# Mutations at the interface between a nanobody and a DUF2829 domain

## The starting design and its predicted pose

The target was a DUF2829 domain-containing protein from Ligilactobacillus, and the sequence used may be one domain of it. The binder was a nanobody of 117 residues. Both chains are numbered sequentially, so the nanobody positions do not follow an antibody numbering scheme.

Target sequence: MIEMTIIEAIKAIKDGQAITRKDEIGFGYYIPTDGPGGVEMYEEDGNLLSIRWNPRKDDLIADDWVIVKKITPRKKRYFHN

Starting design: QVQLQESGGGLVQPGGSLRLSCAASGSTFIFNMMGWYRQAPGKQRELVAAIRKNGRPIYADSVKGRFTISRDNAKNTVYLQMNSLKPEDTAVYYCTAVNVDLEKRYWGQGTQVTVSS

Modelled complex:
């Protein structure tokens, strides 16, 4: 697993991939977009956590970002409880 | 063997508060992440909050500002402070933890949280 800066990870990411912190594997995954929300957050099962990630300084300067090959985002089901 | 044990669930009125705890036993290591999923009847489970060993949390948007996750690495325990509870927070809450080096995820048995008048 190649650890990199957030800038390196965002530049290297391909369709169908996400980035995360090494210690966050299994929980939080980030998909950068050019959309108005910016970076979307997902969890391991592919459910959306947030349409807008609000990073802190320690996220932005970290060098332990990794690219993961598959997070399949899920749409919310039409049938709501 | 590693076991996660939740406590602190129960019945509470809307606007009330609960604090969940989850203690890990049988582990000689500190987990990379600990956190909480919840599952309501008829819905898929969803991540509520998680926290890295360095104390940095992540939250689902649905609970931001109302829930606070924390951990005590010396006790190998994770906490979820739930404030301003709503009926839609009603679910079974499951503790979960990951050791990245072992590639292993652990789950608790779940604790019921019911928010109702």

Every structure and every verdict on binding given here was computed from predicted models; nothing was measured.

In the predicted pose, the nanobody sat on a surface that mixed an exposed aromatic residue, target Phe27, with several charged groups. From CDR1, binder Asn32 hydrogen-bonded to target Asp23, and Met33 lay against Asp23, Glu24 and Phe27. From CDR2, Ala50 and Ile58 touched target Phe27, while two arginines faced acidic residues: Arg52 paired with target Asp59, and Arg56 with Asp58 and Asp59. Both arginines also lay near target residues of their own charge, Arg21 and Arg56 respectively. From CDR3, Thr96 and Val98 met target Phe27, Val100 met Ile25, and Arg105 hydrogen-bonded to the backbone of Gly26.

The framework contributed as well. Binder Arg45 formed a salt bridge with target Asp45, Leu47 covered Phe27, Glu43 and Leu49, and Asp61 bonded to Leu49 and Ser50. Each trial below was compared with the baseline, meaning the best design up to that point.

## Trial 1: Lys53→Ile + Arg56→Ser

The Lys53→Ile + Arg56→Ser variant showed poorer predicted binding, and the starting design remained the baseline. Both positions lie in CDR2. Residue 53 made only a slight contact with target Asp23, before and after. Arg56 had held salt bridges with target Asp58 and Asp59; Ser56 merely grazed Asp58 and the target's Arg56. A small, uncharged side chain cannot replace such pairing, which may account for the loss, although the two mutations were not separated.

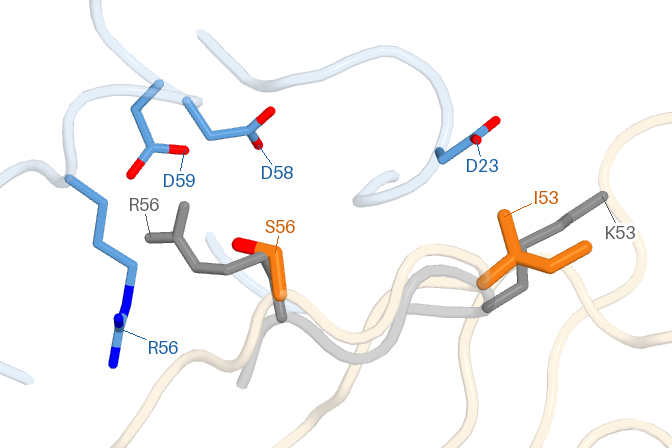
Close-up of Lys53→Ile and Arg56→Ser, with the old side chains in gray, the new ones in orange and target residues Asp23, Arg56, Asp58 and Asp59 in blue. In every panel, a dashed line is a polar contact in that particular model; a bond that most other predictions lack is treated as absent in the text.

## Trial 2: Ala50→Phe + Arg56→Trp

The Ala50→Phe + Arg56→Trp variant was set against the baseline, and its predicted binding to the target was found to be superior. It became the new baseline. In CDR2, Ala50 had touched only target Phe27, whereas Phe50 reached Glu24, Phe27 and Gly28. Trp56 gave up the salt bridges of Arg56 with Asp58 and Asp59 but lay broadly against the target's Arg56. The larger aromatic surfaces probably compensated for the lost charge pairs. The trial does not show which mutation mattered more.

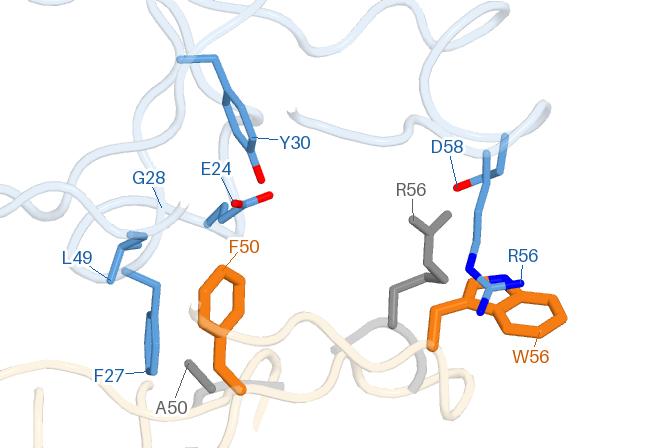
Close-up of Ala50→Phe and Arg56→Trp, with target residues Glu24, Phe27, Gly28, Tyr30, Leu49, Arg56 and Asp58.

## Trial 3: Pro57→Leu + Val98→Leu

Upon Pro57→Leu + Val98→Leu, the complex with the target was predicted to form far less readily, and the baseline was kept. Pro57, in CDR2, had only brushed the target's Arg56, while Val98, in CDR3, had rested on target Phe27. The model could not place the double variant reliably, so its new contacts cannot be read. Neither leucine can be singled out as the cause.

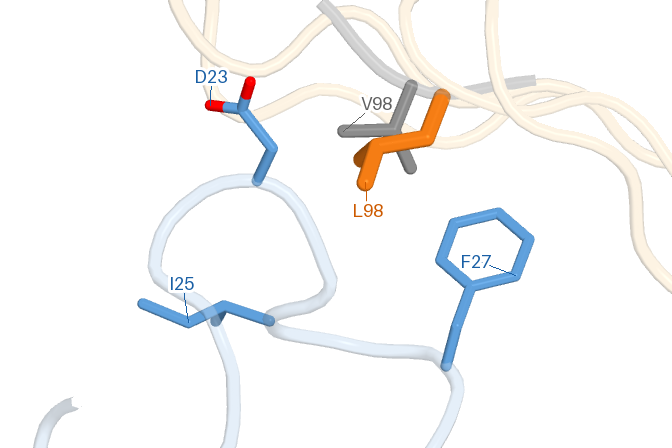
Close-up of Val98→Leu, with target residues Asp23, Ile25 and Phe27.

## Trial 4: Thr96→Trp

Thr96→Trp was predicted to weaken binding to the target markedly, and the baseline did not change. Thr96 is a CDR3 residue that had lain against target Phe27. With tryptophan there, no trustworthy arrangement of the complex emerged. The much greater bulk of tryptophan may simply not have fitted where threonine had sat.

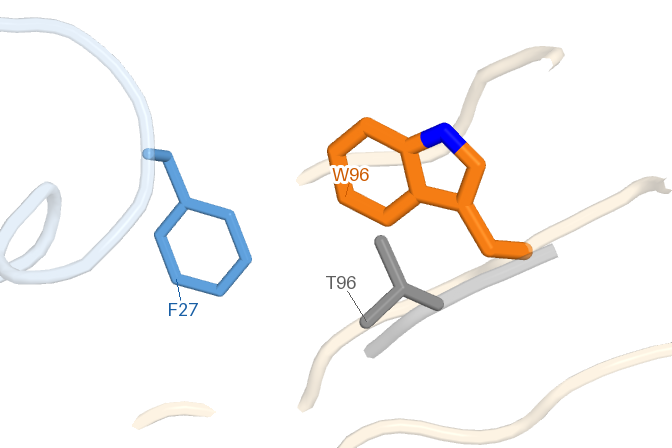
Close-up of Thr96→Trp, with target residue Phe27.

## Trial 5: Arg52→Thr

The Arg52→Thr variant showed poorer predicted binding, so Arg52 stayed in the baseline. In the baseline of that point, this CDR2 arginine paired with target Asp23, Glu24 and Asp59, despite lying near the like-charged Arg21. Thr52 made no lasting contact, and the whole pose shifted. Binder Arg45 regained its salt bridge with target Asp45, but this did not make up the difference. The likeliest reason is that an uncharged threonine cannot answer a cluster of acids.

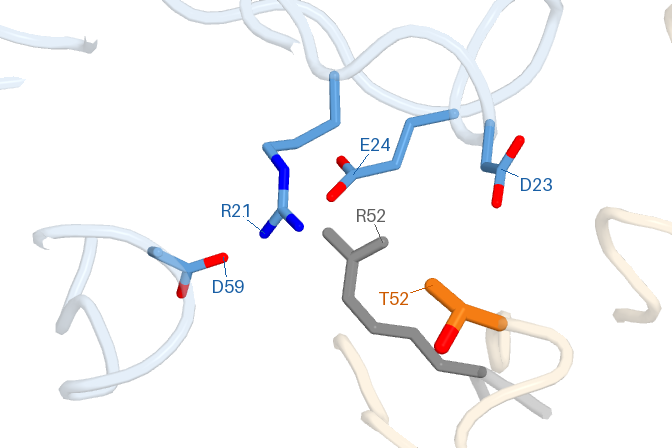
Close-up of Arg52→Thr, with target residues Arg21, Asp23, Glu24 and Asp59.

## Trial 6: Arg52→Ala

The Arg52→Ala variant was set against the same baseline, and its predicted binding to the target was found to be far inferior. Arg52 was again retained. Ala52 had no steady partner on the target, so the salt bridges with Asp23, Glu24 and Asp59 disappeared. Nearby, the hydrogen bond from binder Gln44 to target Arg74 was also lost. As with threonine, the missing positive charge is a plausible cause.

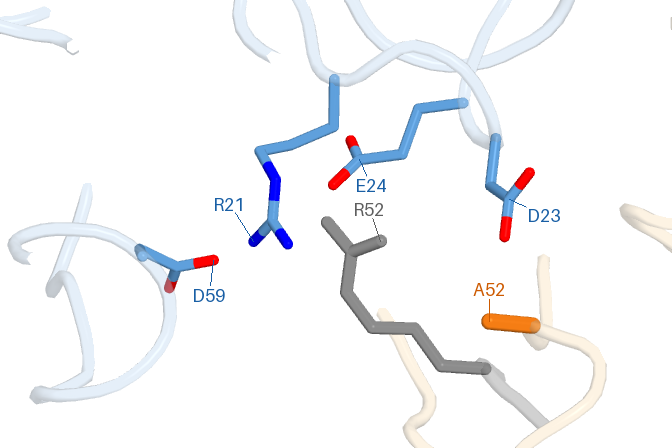
Close-up of Arg52→Ala, with target residues Arg21, Asp23, Glu24 and Asp59.

## Trial 7: Phe50→Trp + Arg105→Pro

Upon Phe50→Trp + Arg105→Pro, the complex was predicted to form far less readily, and neither mutation was carried forward. Phe50 had covered target Glu24, Phe27 and Gly28 from CDR2. Arg105, in CDR3, had bonded to the backbone of Gly26 and lain over Phe27. Proline cannot supply the charged, hydrogen-bonding side chain of arginine, which may have contributed. The prediction for the variant was too uncertain to show what replaced these contacts, and the effect of Trp50 remains unresolved.

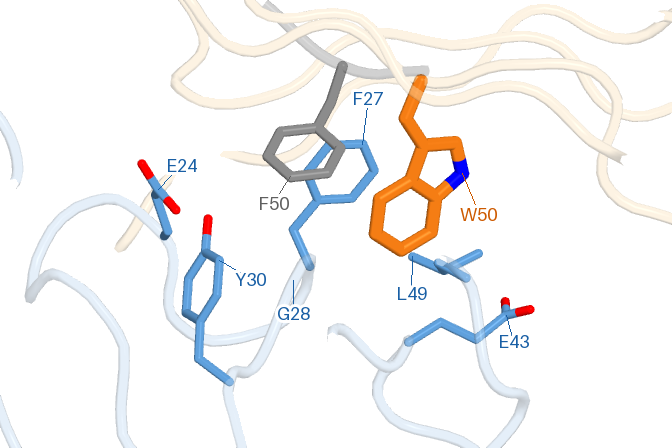
Close-up of Phe50→Trp, with target residues Glu24, Phe27, Gly28, Tyr30, Glu43 and Leu49.

## Trial 8: Pro57→Glu

Pro57→Glu was predicted to weaken binding to the target, and Pro57 was kept in the baseline. The proline had made only marginal contact with the target's Arg56, whereas Glu57 formed a salt bridge with it. Binder Arg105 also gained a salt bridge with target Glu44. On contacts alone the variant looks improved, so they do not explain the poorer result.

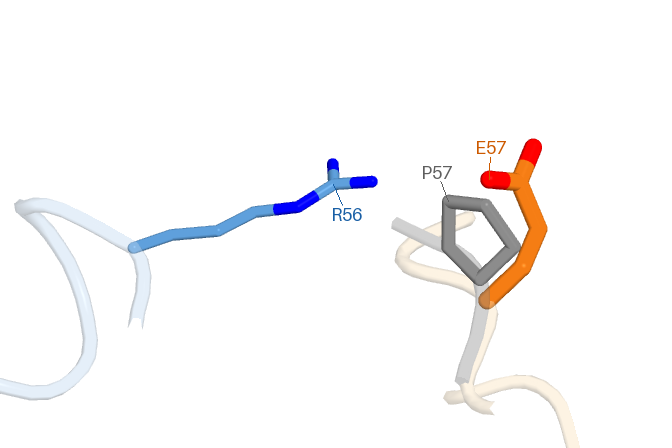
Close-up of Pro57→Glu, with target residue Arg56.

## Trial 9: Thr96→Ile + Arg105→Leu

The Thr96→Ile + Arg105→Leu variant showed much poorer predicted binding, and the baseline stood. Both residues belong to CDR3. Thr96 had touched target Phe27, and Arg105 had joined that contact while hydrogen-bonding to the backbone of Gly26. Leucine has no polar group with which to keep that bond, a possible part of the loss. The variant's pose was unreliable, however, and the two effects cannot be divided.

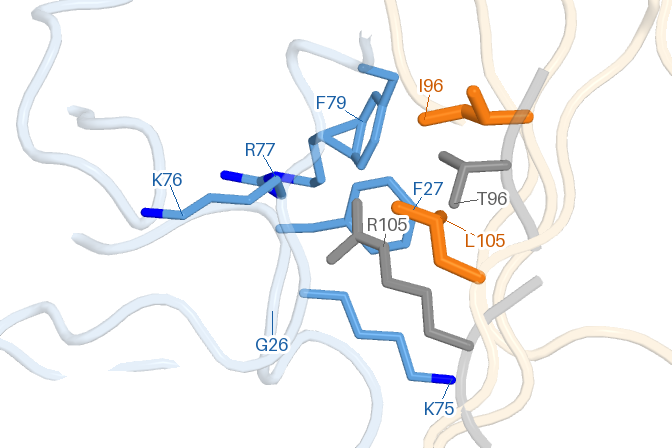
Close-up of Thr96→Ile and Arg105→Leu, with target residues Gly26, Phe27, Lys75, Lys76, Arg77 and Phe79.

## Trial 10: Val98→Phe

The Val98→Phe variant was set against the baseline, and its predicted binding to the target was found to be superior. Phe98 was therefore carried forward. Val98 had met only target Phe27; Phe98 lay against both Phe27 and Asp23. Binder Arg45 also recovered its salt bridge with target Asp45, and Arg105 gained one with Glu44, though it no longer touched Phe27. The wider aromatic surface in CDR3 probably helped.

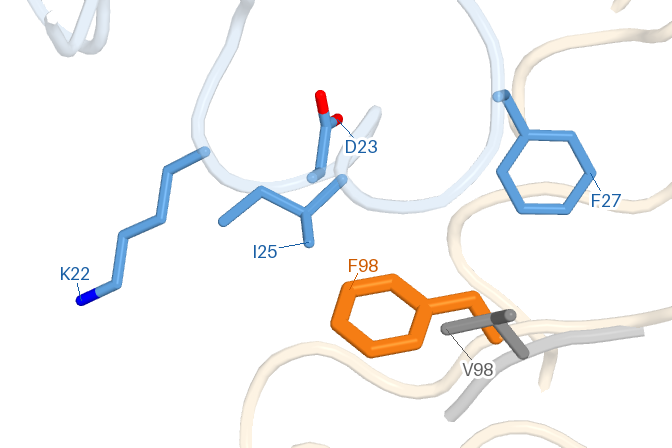
Close-up of Val98→Phe, with target residues Lys22, Asp23, Ile25 and Phe27.

## Trial 11: Arg52→Thr

Upon Arg52→Thr, now tried alongside Phe98, the complex was predicted to form far less readily, and the baseline again kept its arginine. Arg52 had been paired with target Asp23 and Glu24, and Thr52 held no lasting contact with the target. Binder Asn32 and Met33 gained contacts with Asp23, yet Phe98 lost its own. The acidic patch apparently still needed a positive charge opposite it.

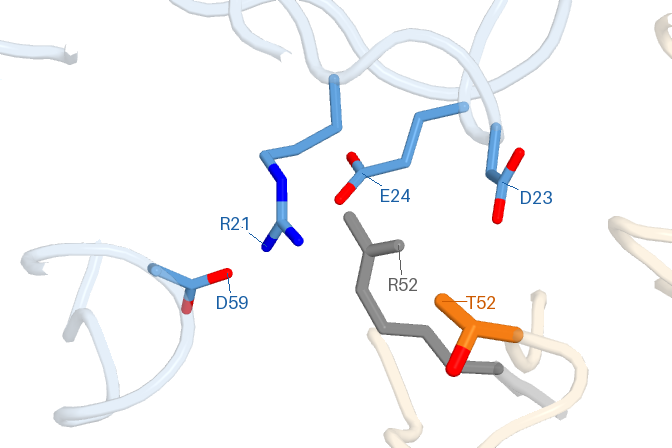
Close-up of Arg52→Thr in the later baseline, with target residues Arg21, Asp23, Glu24 and Asp59.

## Trial 12: Gly35→Arg + Phe98→Glu

Gly35→Arg + Phe98→Glu was predicted to weaken binding to the target greatly, and both residues of the baseline were retained. Gly35, in CDR1, had come only just within reach of target Phe27, while Phe98 had covered Phe27 and Asp23. A glutamate at position 98 would bring negative charge towards Asp23, an unfavorable pairing in principle. No dependable pose was obtained to test this, and Arg35 may have been equally responsible.

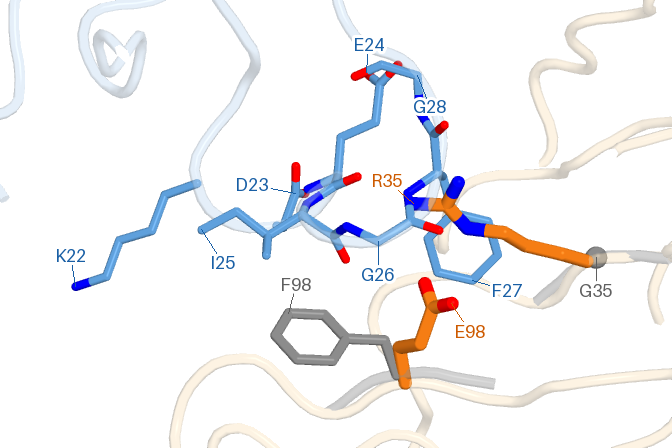
Close-up of Gly35→Arg and Phe98→Glu, with the variant laid onto the earlier design's pose and target residues Lys22, Asp23, Glu24, Ile25, Gly26, Phe27 and Gly28.

## Trial 13: Phe98→Gly

The Phe98→Gly variant showed poorer predicted binding, so Phe98 remained in the baseline. Gly98 kept only a faint contact with target Phe27 and none with Asp23. The framework contacts of binder Leu47 with Phe27 and Glu43 were lost too, while Arg105 returned to Phe27. Since glycine has no side chain to cover the target, the lost surface is a reasonable explanation.

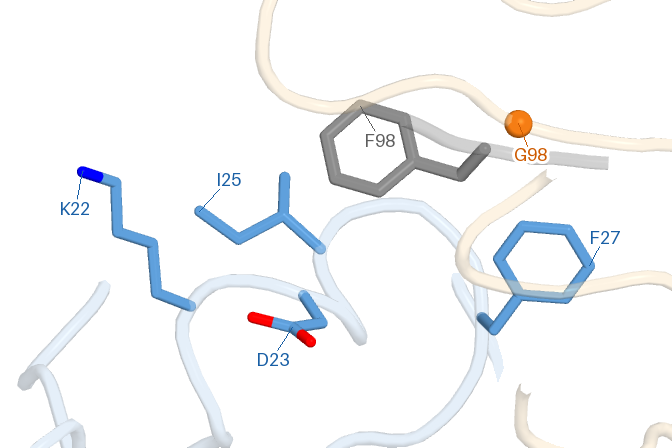
Close-up of Phe98→Gly, with target residues Lys22, Asp23, Ile25 and Phe27.

## Trial 14: Gly35→Glu + Phe98→Ile

The Gly35→Glu + Phe98→Ile variant was set against the baseline, and its predicted binding to the target was found to be far inferior. Neither mutation was kept. Gly35 had barely met target Phe27, and Phe98 had rested on Phe27 and Asp23. Isoleucine lacks the aromatic ring of phenylalanine, but glutamate also put size and charge where glycine had none. With no reliable pose and no single variant, the cause stays open.

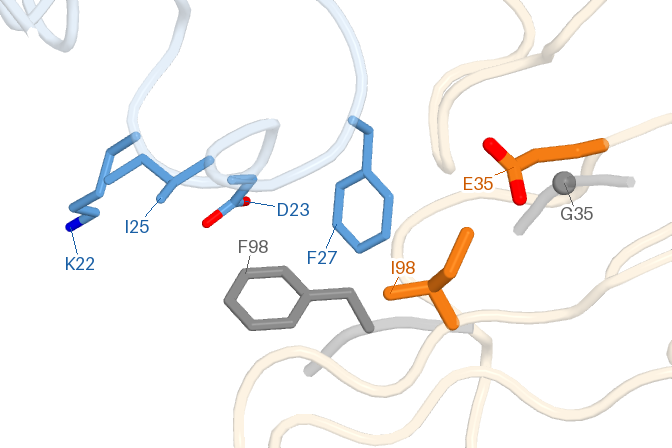
Close-up of Gly35→Glu and Phe98→Ile, with target residues Lys22, Asp23, Ile25 and Phe27.

## Trial 15: Pro57→Asn + Phe98→Pro

Upon Pro57→Asn + Phe98→Pro, the complex was predicted to form far less readily, and the baseline was unchanged. Pro57 had made a marginal contact with the target's Arg56; Phe98 had made the fuller contact with Asp23 and Phe27. Proline offers less surface than phenylalanine and no aromatic ring, which may have mattered. The model gave no firm placement for the variant, and the share due to Asn57 is unknown.

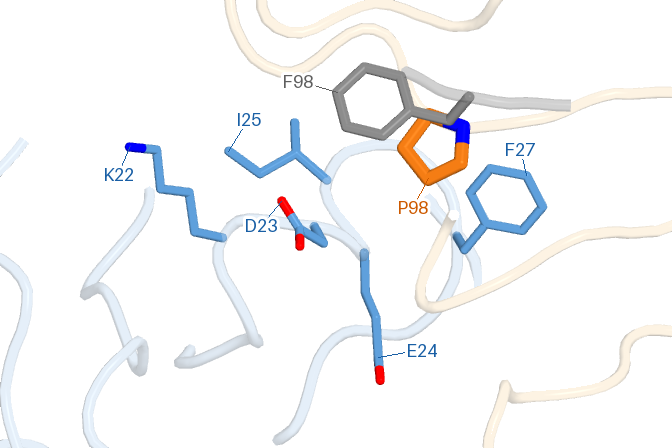
Close-up of Phe98→Pro, with target residues Lys22, Asp23, Glu24, Ile25 and Phe27.

## Trial 16: Arg52→Lys + Val100→Trp

Arg52→Lys + Val100→Trp was predicted to weaken binding to the target strongly, and the baseline kept Arg52 and Val100. Lys52 preserved the positive charge and the salt bridges with target Asp23 and Glu24. In CDR3, Val100 had touched Lys22 and Asp23, whereas Trp100 touched only Lys22. Binder Leu47 also lost its contact with Phe27 and its backbone hydrogen bond to Glu43. Bulky Trp100 may have disturbed the fit, but the pair was never separated.

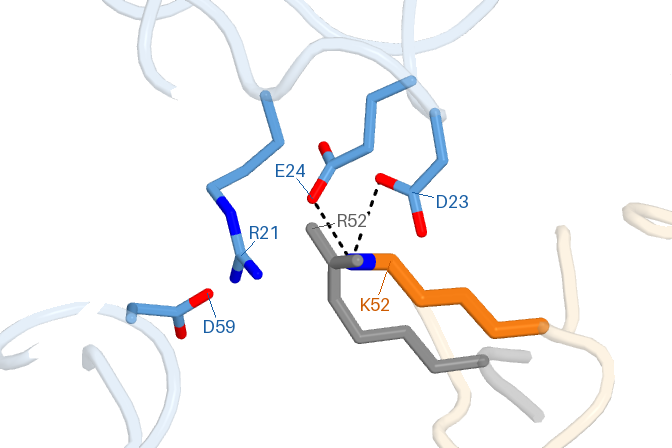
Close-up of Arg52→Lys, with target residues Arg21, Asp23, Glu24 and Asp59.

## Trial 17: Pro57→Ala

The Pro57→Ala variant showed much poorer predicted binding, and Pro57 was retained. Ala57 touched the target's Arg56 as lightly as proline had. The only other recorded change was the loss of the hydrogen bond from the backbone of binder Leu47 to target Glu43. So small a change in contacts does not account for so large a drop.

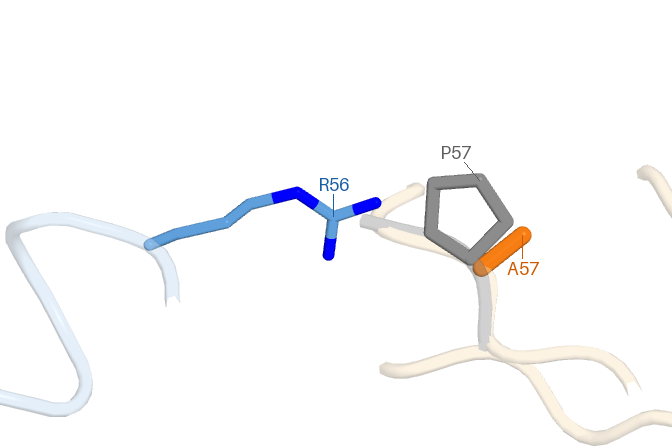
Close-up of Pro57→Ala, with target residue Arg56.

## Trial 18: Phe50→Tyr + Arg52→Leu

The Phe50→Tyr + Arg52→Leu variant was set against the baseline, and its predicted binding to the target was found to be inferior. The baseline therefore kept Phe50 and Arg52. Tyr50 held all the contacts of Phe50 and added hydrogen bonds to target Glu24 and to the backbone of Gly28. Leu52, by contrast, had no steady contact and left Asp23 and Glu24 without their salt bridges. The lost charge probably outweighed the added bonds, though Tyr50 was not tested alone.

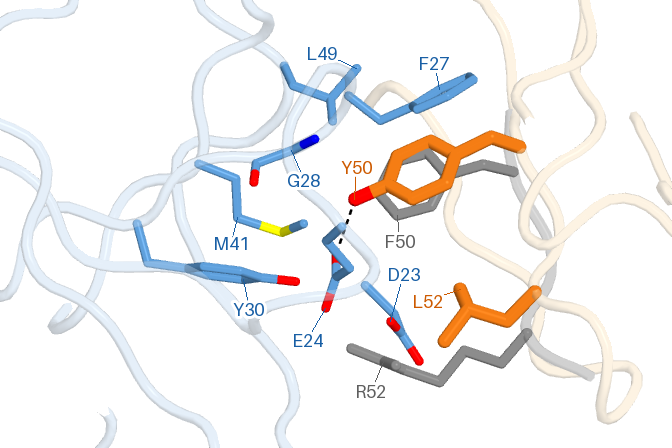
Close-up of Phe50→Tyr and Arg52→Leu, with target residues Asp23, Glu24, Phe27, Gly28, Tyr30, Met41 and Leu49.

## Trial 19: Tyr59→Ser + Phe98→Asn

Upon Tyr59→Ser + Phe98→Asn, the complex with the target was predicted to form more readily, and the variant became the baseline. Tyr59, in CDR2, had made no steady contact, and Ser59 only skimmed target Leu49. Asn98 stayed against Phe27 and hydrogen-bonded to the backbone of Asp23, while binder Arg105 regained Phe27. A compact polar side chain evidently could serve here, perhaps through that bond, but the contribution of Ser59 was not isolated.

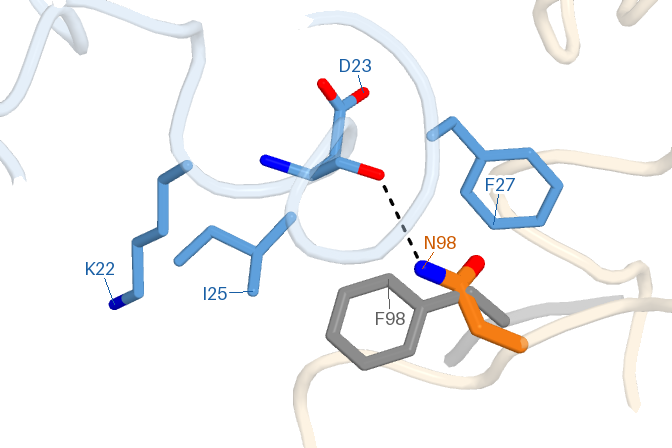
Close-up of Phe98→Asn, with target residues Lys22, Asp23, Ile25 and Phe27.

## The final design

The variant from Trial 19 was the best design overall, and its predicted binding was far better than that of the starting design. It carried Phe50, Trp56, Ser59 and Asn98, and its interface was predicted with confidence.

Final design: QVQLQESGGGLVQPGGSLRLSCAASGSTFIFNMMGWYRQAPGKQRELVAFIRKNGWPISADSVKGRFTISRDNAKNTVYLQMNSLKPEDTAVYYCTANNVDLEKRYWGQGTQVTVSS

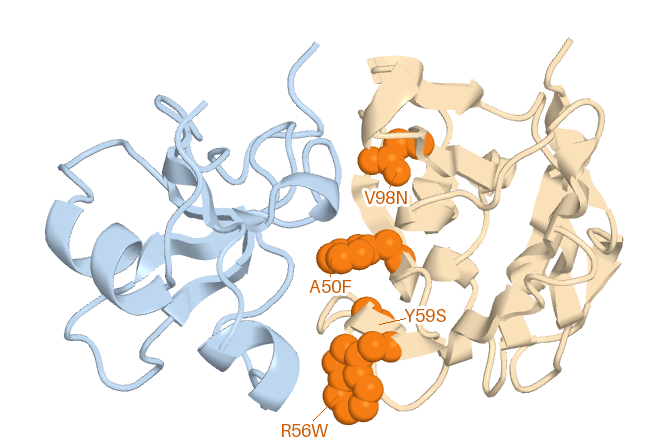
The whole final complex, with the target in pale blue, the binder in pale orange and the side chains that differ from the start as orange spheres.

## What this target wants from a binder

The predictions favor a positive charge at binder position 52, facing target Asp23 and Glu24. Threonine, alanine and leucine all scored as losses there, the last alongside Tyr50. Lysine kept the salt bridges but failed in company with Trp100, so whether it can replace arginine is unsettled.

Around target Phe27, they favor a broad aromatic residue at position 50. Phenylalanine entered with Trp56 in a favorable pair; tryptophan and tyrosine were tried only beside other mutations and remain undecided. Trp56 itself suited the target's Arg56, again only as part of that pair.

Position 98 accepted two solutions: phenylalanine, which improved on valine by itself, and asparagine, which did better still together with Ser59. Glycine alone was poorer. Leucine, isoleucine, proline and glutamate all failed, but always with a second mutation. Filling the space was thus not the only way to succeed, and a hydrogen bond to the backbone of Asp23 may be worth seeking.

Elsewhere, the predictions favor restraint. Thr96 is best left small, since tryptophan alone was strongly unfavorable. Pro57 is best kept, since alanine and glutamate each did worse for reasons the contacts do not reveal. Arg105, with its bond to the backbone of Gly26, and the small Gly35 also seem worth preserving, though both were changed only in combination. In the framework, Arg45, Leu47 and Asp61 support the final pose through target Asp45, Glu43, Leu49 and Ser50, but none of them was mutated, so their importance is inferred from contacts alone.